The target is endoribonuclease YbeY from Spirochaetota.

Target sequence: MCNVEIMNQTSYQIRNIEKLIENVLNLLKYEEETEVSIVFSDNKMIQELNLKYRNKDYPTDVLSFPAEMDHFLGDIVISLEKAKEQGEDFKKEVEMLLVHGLLHLLGYDHETNEEDYEKMMSLQNELLEKKSEDITIQ

Starting nanobody, numbered sequentially along the chain: QVQLQESGGGLVQAGGSLRLSCAGSGRFSYIYRMAWFRQAPGKEREFVSSISWFIGSTVYRDSVKGRFTIARDNAANAVYLQMNSLKPEDTAVYYCAAFDVLEREYYWGQGTQVTVSS

Nothing here is measured: every structure and outcome comes from a computational prediction.

## Round 1: positions 31 and 32

Would mutating the binder's isoleucine 31 to tyrosine and tyrosine 32 to arginine make a stronger or a weaker candidate?

Result: Far weaker, by prediction. In the starting CDR1, Ile31 makes a backbone hydrogen bond to target Tyr53, while Tyr32 rests against target Tyr53 and Phe65 and hydrogen-bonds to Asp75. The variant cannot be placed reliably on the target, leaving no new contacts to interpret. The starting design remains the baseline.

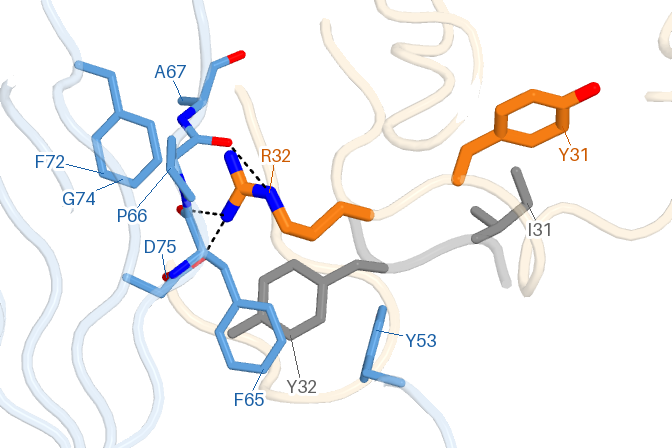
Tyrosine 32 to arginine and isoleucine 31 to tyrosine, with old side chains gray, new ones orange, and target residues including Tyr53, Phe65 and Asp75 blue. These views use one predicted model apiece and draw its polar contacts as dashes; the text follows the consensus of the predictions, so the two can differ.

## Round 2: positions 50, 58 and 104

True or false: serine 50 to glutamate, threonine 58 to valine and arginine 104 to alanine would boost the binder's affinity?

Result: False; predicted affinity falls sharply. Ser50 and Thr58 in CDR2 only graze the target, but Arg104 in CDR3 forms a salt bridge with target Glu68. Again no dependable complex emerges. Removing a positive charge and adding a negative one may suit this acidic surface poorly. The mutations are discarded.

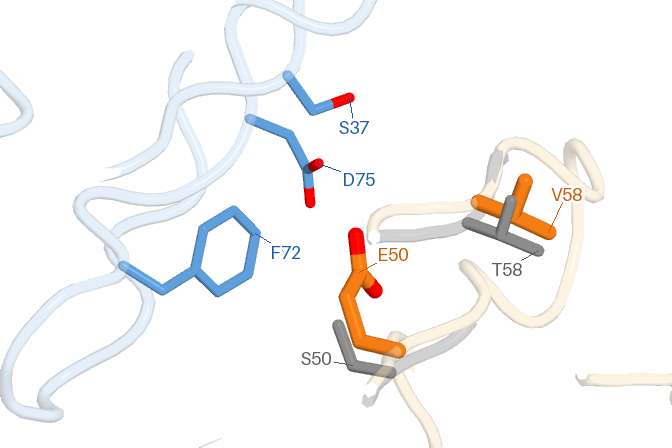
Serine 50 to glutamate and threonine 58 to valine, with target Ser37, Phe72 and Asp75.

## Round 3: positions 30 and 32

Could you tell me whether the binder loses or gains affinity with tyrosine 30 to glycine and tyrosine 32 to leucine?

Result: It loses predicted affinity, so the baseline stands. Leu32 retains contact with target Tyr53 and Phe65 but gives up Asp75, and position 30 stays marginal. Elsewhere, binder Leu102 meets target Tyr53, while binder Phe99 leaves target Glu68. These shifts do not establish what causes the decline.

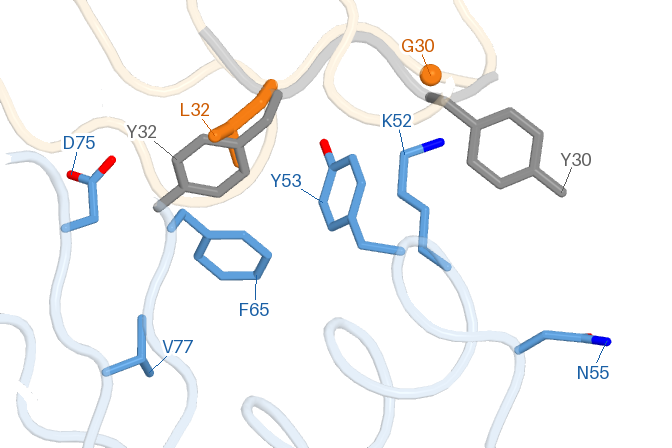
Tyrosine 32 to leucine and tyrosine 30 to glycine, with target Lys52, Tyr53, Phe65 and Asp75.

## Round 4: positions 28, 59 and 101

What consequence do phenylalanine 28 to tyrosine, valine 59 to alanine and valine 101 to isoleucine have for binding?

Result: Modelled binding becomes weaker, and none is kept. Position 28 loses its faint contact with target Lys52. Ala59 still meets target Glu35 and Phe72, and Ile101 reaches target Phe65 as well as Tyr53. Alanine may cover its patch less fully than valine, though binder Arg33 also sits less snugly against target Asp75.

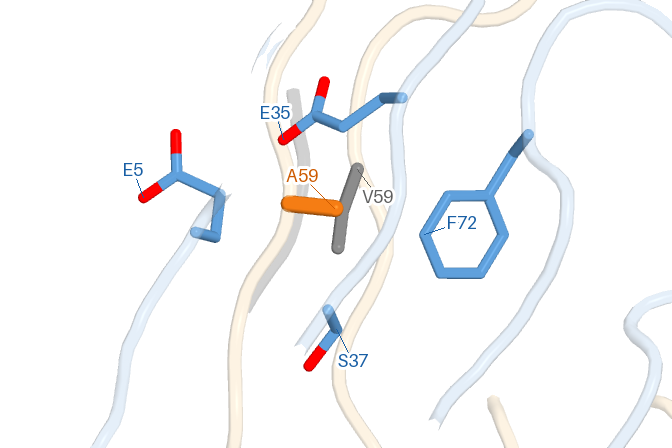
Valine 59 to alanine, with target Glu5, Glu35, Ser37 and Phe72.

## Round 5: positions 28 and 30

How would you summarise the effect of phenylalanine 28 to tryptophan with tyrosine 30 to leucine?

Result: Essentially unaltered binding is predicted. Trp28 finds no lasting partner, and Leu30 skims target Lys52 and Tyr53 as the tyrosine does. These CDR1 side chains lie at the rim, which probably explains the tolerance. The baseline is unchanged.

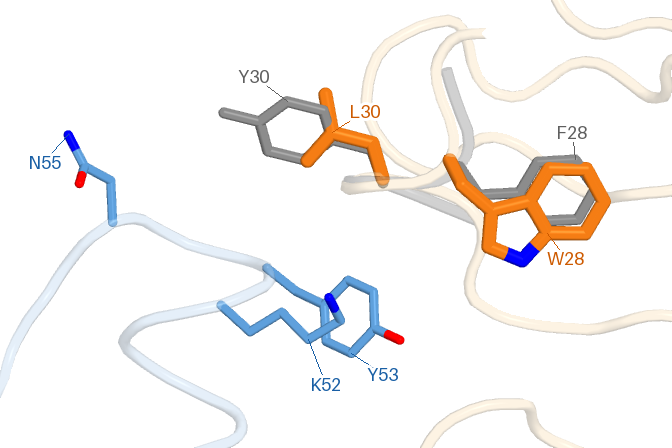
Tyrosine 30 to leucine and phenylalanine 28 to tryptophan, with target Lys52, Tyr53 and Asn55.

## Round 6: positions 29, 32 and 99

Would serine 29 to aspartate, tyrosine 32 to leucine and phenylalanine 99 to histidine give a stronger or a weaker candidate?

Result: Stronger, the prediction suggests, and all three enter the baseline. Where Phe99 simply leans on target Glu68, His99 hydrogen-bonds to it and also contacts Ala67. A ring that donates a hydrogen bond plausibly suits this carboxylate better. Asp29 preserves the backbone hydrogen bond to target Lys52, and Leu32 again keeps target Tyr53 and Phe65 while releasing Asp75. Since Leu32 also appears in the weaker round 3 variant, the accompanying mutations seem to matter.

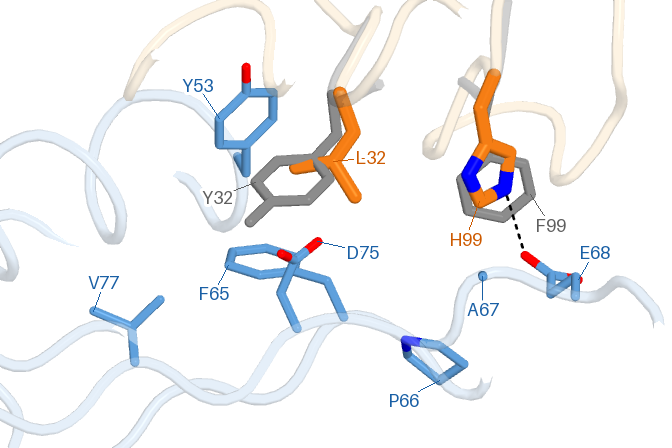
Tyrosine 32 to leucine and phenylalanine 99 to histidine, with target Tyr53, Phe65, Ala67, Glu68 and Asp75.

## Round 7: positions 30 and 55

True or false: tyrosine 30 to glycine with isoleucine 55 to phenylalanine would raise affinity?

Result: True, computed affinity goes up, and both are carried forward. Ile55 in CDR2 lies against target Met7, Val39 and Leu49; Phe55 extends to Met45 and Val77 too. The larger ring probably fills this hydrophobic hollow between helix and strands more completely. Gly30 hardly meets the target but could alter the loop's shape, so the credit cannot be divided. Binder Arg61, Val101 and Leu102 also gain contacts with target His71, Phe65 and Tyr53, respectively.

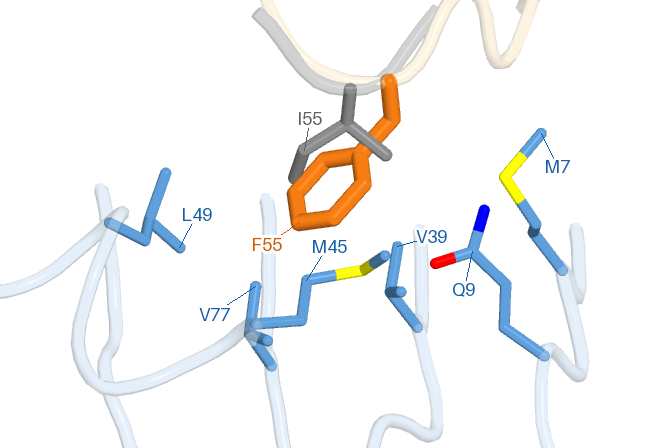
Isoleucine 55 to phenylalanine, with target Met7, Val39, Met45, Leu49 and Val77.

## Round 8: positions 32 and 33

Is affinity lost or gained against the baseline with leucine 32 to phenylalanine and arginine 33 to lysine?

Result: A large loss is predicted, and both are dropped. Arg33 hydrogen-bonds to target Ser37, lies against Phe72 and forms a salt bridge with Asp75. Lys33 retains only the salt bridge, suggesting that arginine's flat guanidinium group supplies more than charge. Phe32 also brings a nonpolar ring against target Asp75, which may add to the cost.

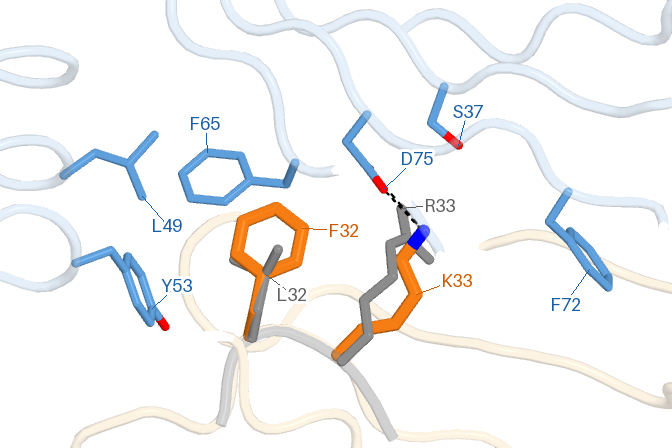
Leucine 32 to phenylalanine and arginine 33 to lysine, with target Ser37, Tyr53, Phe65, Phe72 and Asp75.

## Round 9: positions 52 and 102

What do the binder mutations serine 52 to asparagine and leucine 102 to arginine do to binding?

Result: Predicted binding becomes stronger, and both join the baseline. Binder Ser52 has no stable partner, whereas the longer Asn52 hydrogen-bonds to target Asp75. Arg102 keeps leucine's contact with target Tyr53 and adds a hydrogen bond to the backbone of target Lys52. Either new bond may help offset the loss of the backbone bond between binder Asp29 and that lysine.

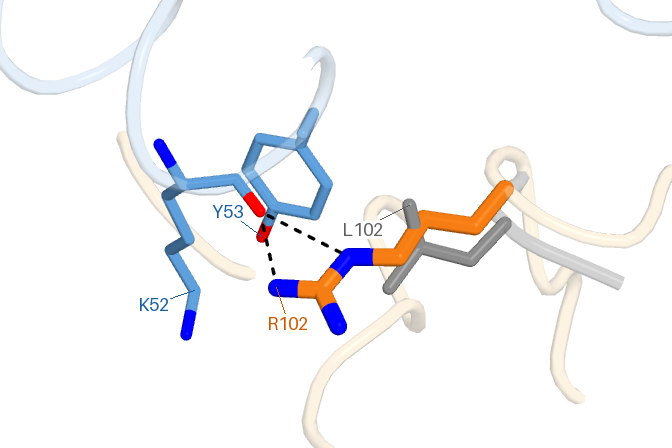
Leucine 102 to arginine, with target Lys52 and Tyr53.

## Round 10: positions 52 and 99

In brief, what follows from asparagine 52 to histidine with histidine 99 to phenylalanine?

Result: Reduced binding is expected, so neither is adopted. His52 only brushes target Leu49 and Asp75, and Phe99 makes glancing contact with target Pro66 through Glu68. The hydrogen bonds from these positions to Asp75 and Glu68 disappear, which suggests that well-placed donors matter more here than bulk.

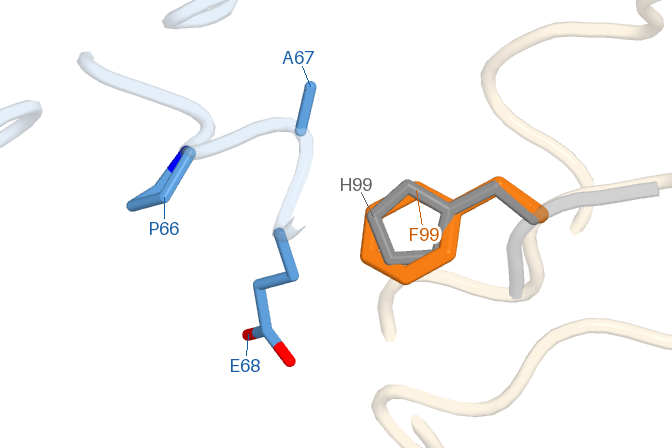
Histidine 99 to phenylalanine, with target Pro66, Ala67 and Glu68.

## Round 11: positions 29, 55 and 106

Is the candidate stronger or weaker with aspartate 29 to alanine, phenylalanine 55 to tryptophan and tyrosine 106 to serine?

Result: Weaker, as modelled, and the baseline holds. Position 29 remains peripheral. Trp55 stays in the hollow but trades target Gln9 for Asp75, while binder Asn52 loses its bond to that aspartate, possibly through crowding. Ser106 seems too short to reproduce tyrosine's hydrogen bond to the backbone of target Ala67.

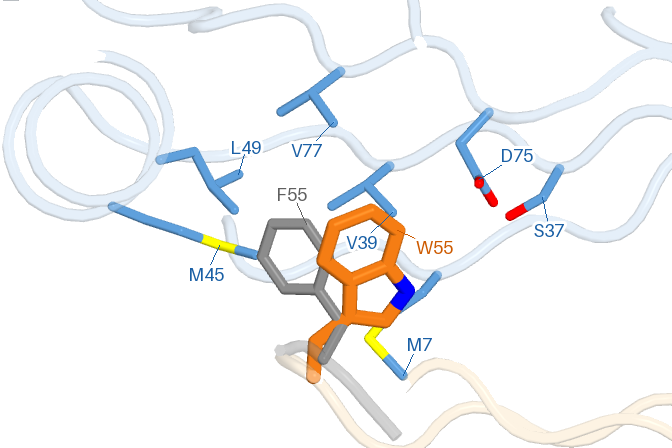
Phenylalanine 55 to tryptophan, with target Met7, Val39, Met45, Leu49, Asp75 and Val77.

## Round 12: positions 32 and 55

True or false: reverting leucine 32 to tyrosine and phenylalanine 55 to isoleucine would improve affinity?

Result: False; computed affinity drops steeply, and the reversions are rejected. Ile55 no longer reaches target Gln9, Met45 or Val77, presumably leaving the hollow underfilled. Tyr32 presses against target Asp75 without recovering its original hydrogen bond. Binder Asn52 and Arg33 also lose their hydrogen bonds to target Asp75 and Ser37, respectively.

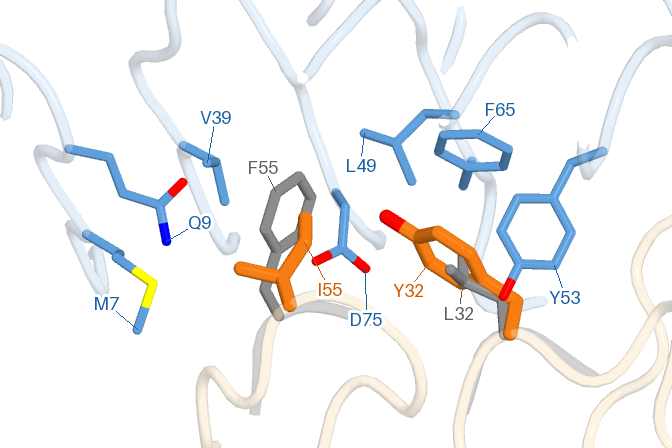
Phenylalanine 55 to isoleucine and leucine 32 to tyrosine, with target Met7, Val39, Leu49, Tyr53 and Asp75.

## Round 13: positions 104 and 106

Can you say whether the binder gains or loses affinity with arginine 104 to histidine and tyrosine 106 to phenylalanine?

Result: It loses heavily in the prediction, leaving the baseline in place. His104 offers target Glu68 a hydrogen bond instead of a salt bridge. Phe106, lacking the hydroxyl, settles against target Glu68 and Met69 without bonding to the Ala67 backbone. This target loop appears to reward charge pairing and polar contacts, although the two effects are not separated.

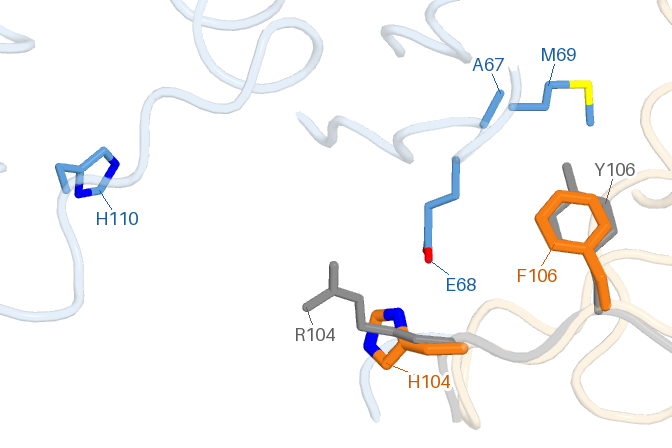
Tyrosine 106 to phenylalanine and arginine 104 to histidine, with target Ala67, Glu68 and Met69.

## Round 14: positions 101 and 106

What consequence does valine 101 to isoleucine have when paired with tyrosine 106 to methionine?

Result: Binding is predicted to weaken, and the pair is set aside. Ile101 touches target Tyr53 and Phe65 just as valine does. Met106 exchanges the bond to the target's Ala67 backbone for contact with Met69, and binder Arg104 lies less closely against target Glu68. Nonpolar contact again seems a poor replacement for tyrosine's hydrogen bond.

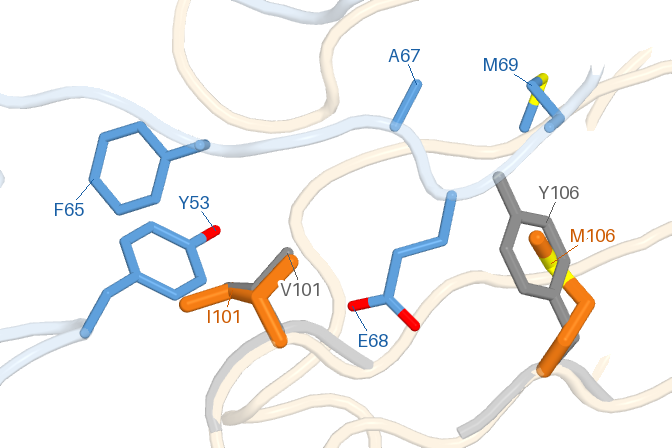
Valine 101 to isoleucine and tyrosine 106 to methionine, with target Tyr53, Phe65, Ala67 and Met69.

## Round 15: positions 32 and 50

How would you sum up binding after leucine 32 to valine and serine 50 to tyrosine?

Result: Greatly reduced, by computation, so neither is retained. Val32 keeps target Tyr53 and Phe65. Unlike the barely engaged serine, Tyr50 rests on target Phe72 and hydrogen-bonds to Asp75. However, binder Arg33 abandons target Ser37 for the backbone of Phe65 and Pro66, and binder Phe47 loses target Phe72. The bulky tyrosine may win its contacts by displacing its neighbours.

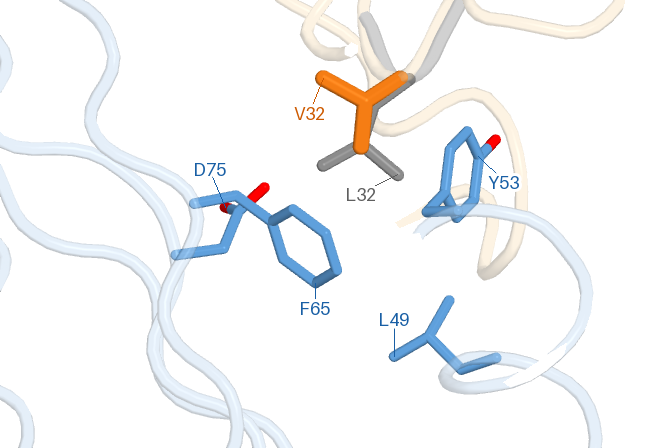
Leucine 32 to valine, with target Leu49, Tyr53, Phe65 and Asp75.

## Round 16: positions 54 and 106

Would phenylalanine 54 to lysine and tyrosine 106 to tryptophan strengthen or weaken the candidate?

Result: They weaken predicted binding greatly, and the baseline stays. Phe54 spreads across Met45, Glu48, Leu49, Lys52 and Tyr53 on the target helix. Lys54 forms a salt bridge with Glu48 but otherwise holds only Leu49. Trp106 preserves the bond to the target's Ala67 backbone and adds Met69, so lost helix coverage is the likelier cause, though unproven.

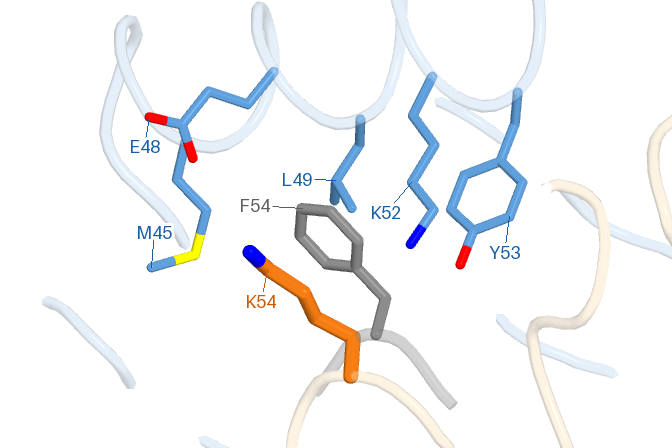
Phenylalanine 54 to lysine, with target Met45, Glu48, Leu49, Lys52 and Tyr53.

## Round 17: positions 32 and 55

True or false: leucine 32 to lysine with phenylalanine 55 to tryptophan would increase affinity?

Result: False; expected affinity is far lower, and both are discarded. Lys32 hydrogen-bonds to the backbone of target Pro66 but places a charge beside Tyr53 and Phe65. Trp55 gains target Phe65 and Asp75 while losing Gln9, and binder Arg33 lets go of target Ser37. Partly burying a charge, overfilling the hollow, or both could outweigh the added contacts.

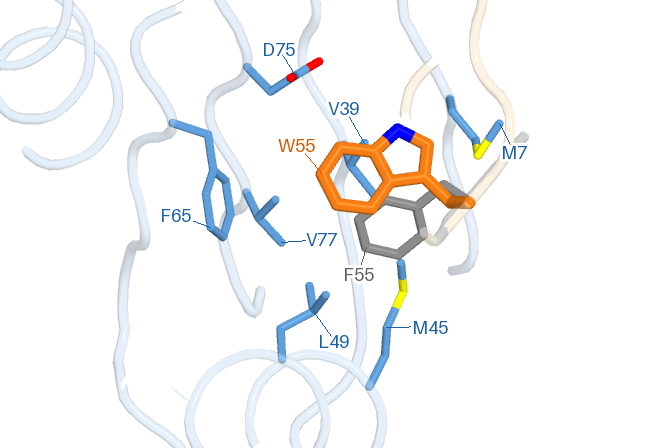
Phenylalanine 55 to tryptophan, with target Met7, Met45, Leu49, Phe65 and Asp75.

## What the predictions favor

The best design is the round 9 baseline, predicted to bind far better than the start. It carries serine 29 to aspartate, tyrosine 30 to glycine, tyrosine 32 to leucine, serine 52 to asparagine, isoleucine 55 to phenylalanine, phenylalanine 99 to histidine and leucine 102 to arginine.

Final sequence: QVQLQESGGGLVQAGGSLRLSCAGSGRFDGILRMAWFRQAPGKEREFVSSINWFFGSTVYRDSVKGRFTIARDNAANAVYLQMNSLKPEDTAVYYCAAHDVREREYYWGQGTQVTVSS

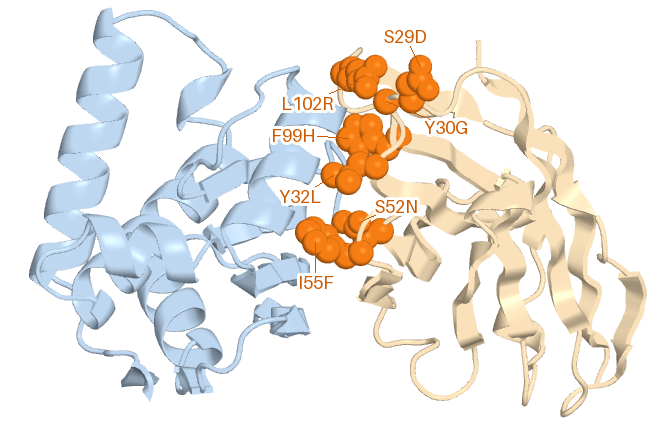
The final complex, with the target pale blue, the binder pale orange and side chains that differ from the start as orange spheres.

Because mutations always come in groups here, each preference is an inference. The predictions favor hydrophobic binder side chains of fitting size: Phe54 across the target helix, Phe55 in the adjoining hollow, and Leu32 and Val101 against target Tyr53 and Phe65. The binder's framework Phe37 and Phe47 cover target Met69.

Around these, they favor donors and positive charges: binder Arg33 and Asn52 for target Asp75, and binder His99 and Arg104 for target Glu68. Binder Arg102 and Tyr106 bond to the target backbone at Lys52 and Ala67.

They disfavor variants with lysine at binder positions 32, 33 or 54, tryptophan or a return to isoleucine at 55, glutamate or tyrosine at 50, or replacements for Arg104 or Tyr106. A new contact seems worth having mainly when it leaves this core of hydrophobic and polar pairings intact.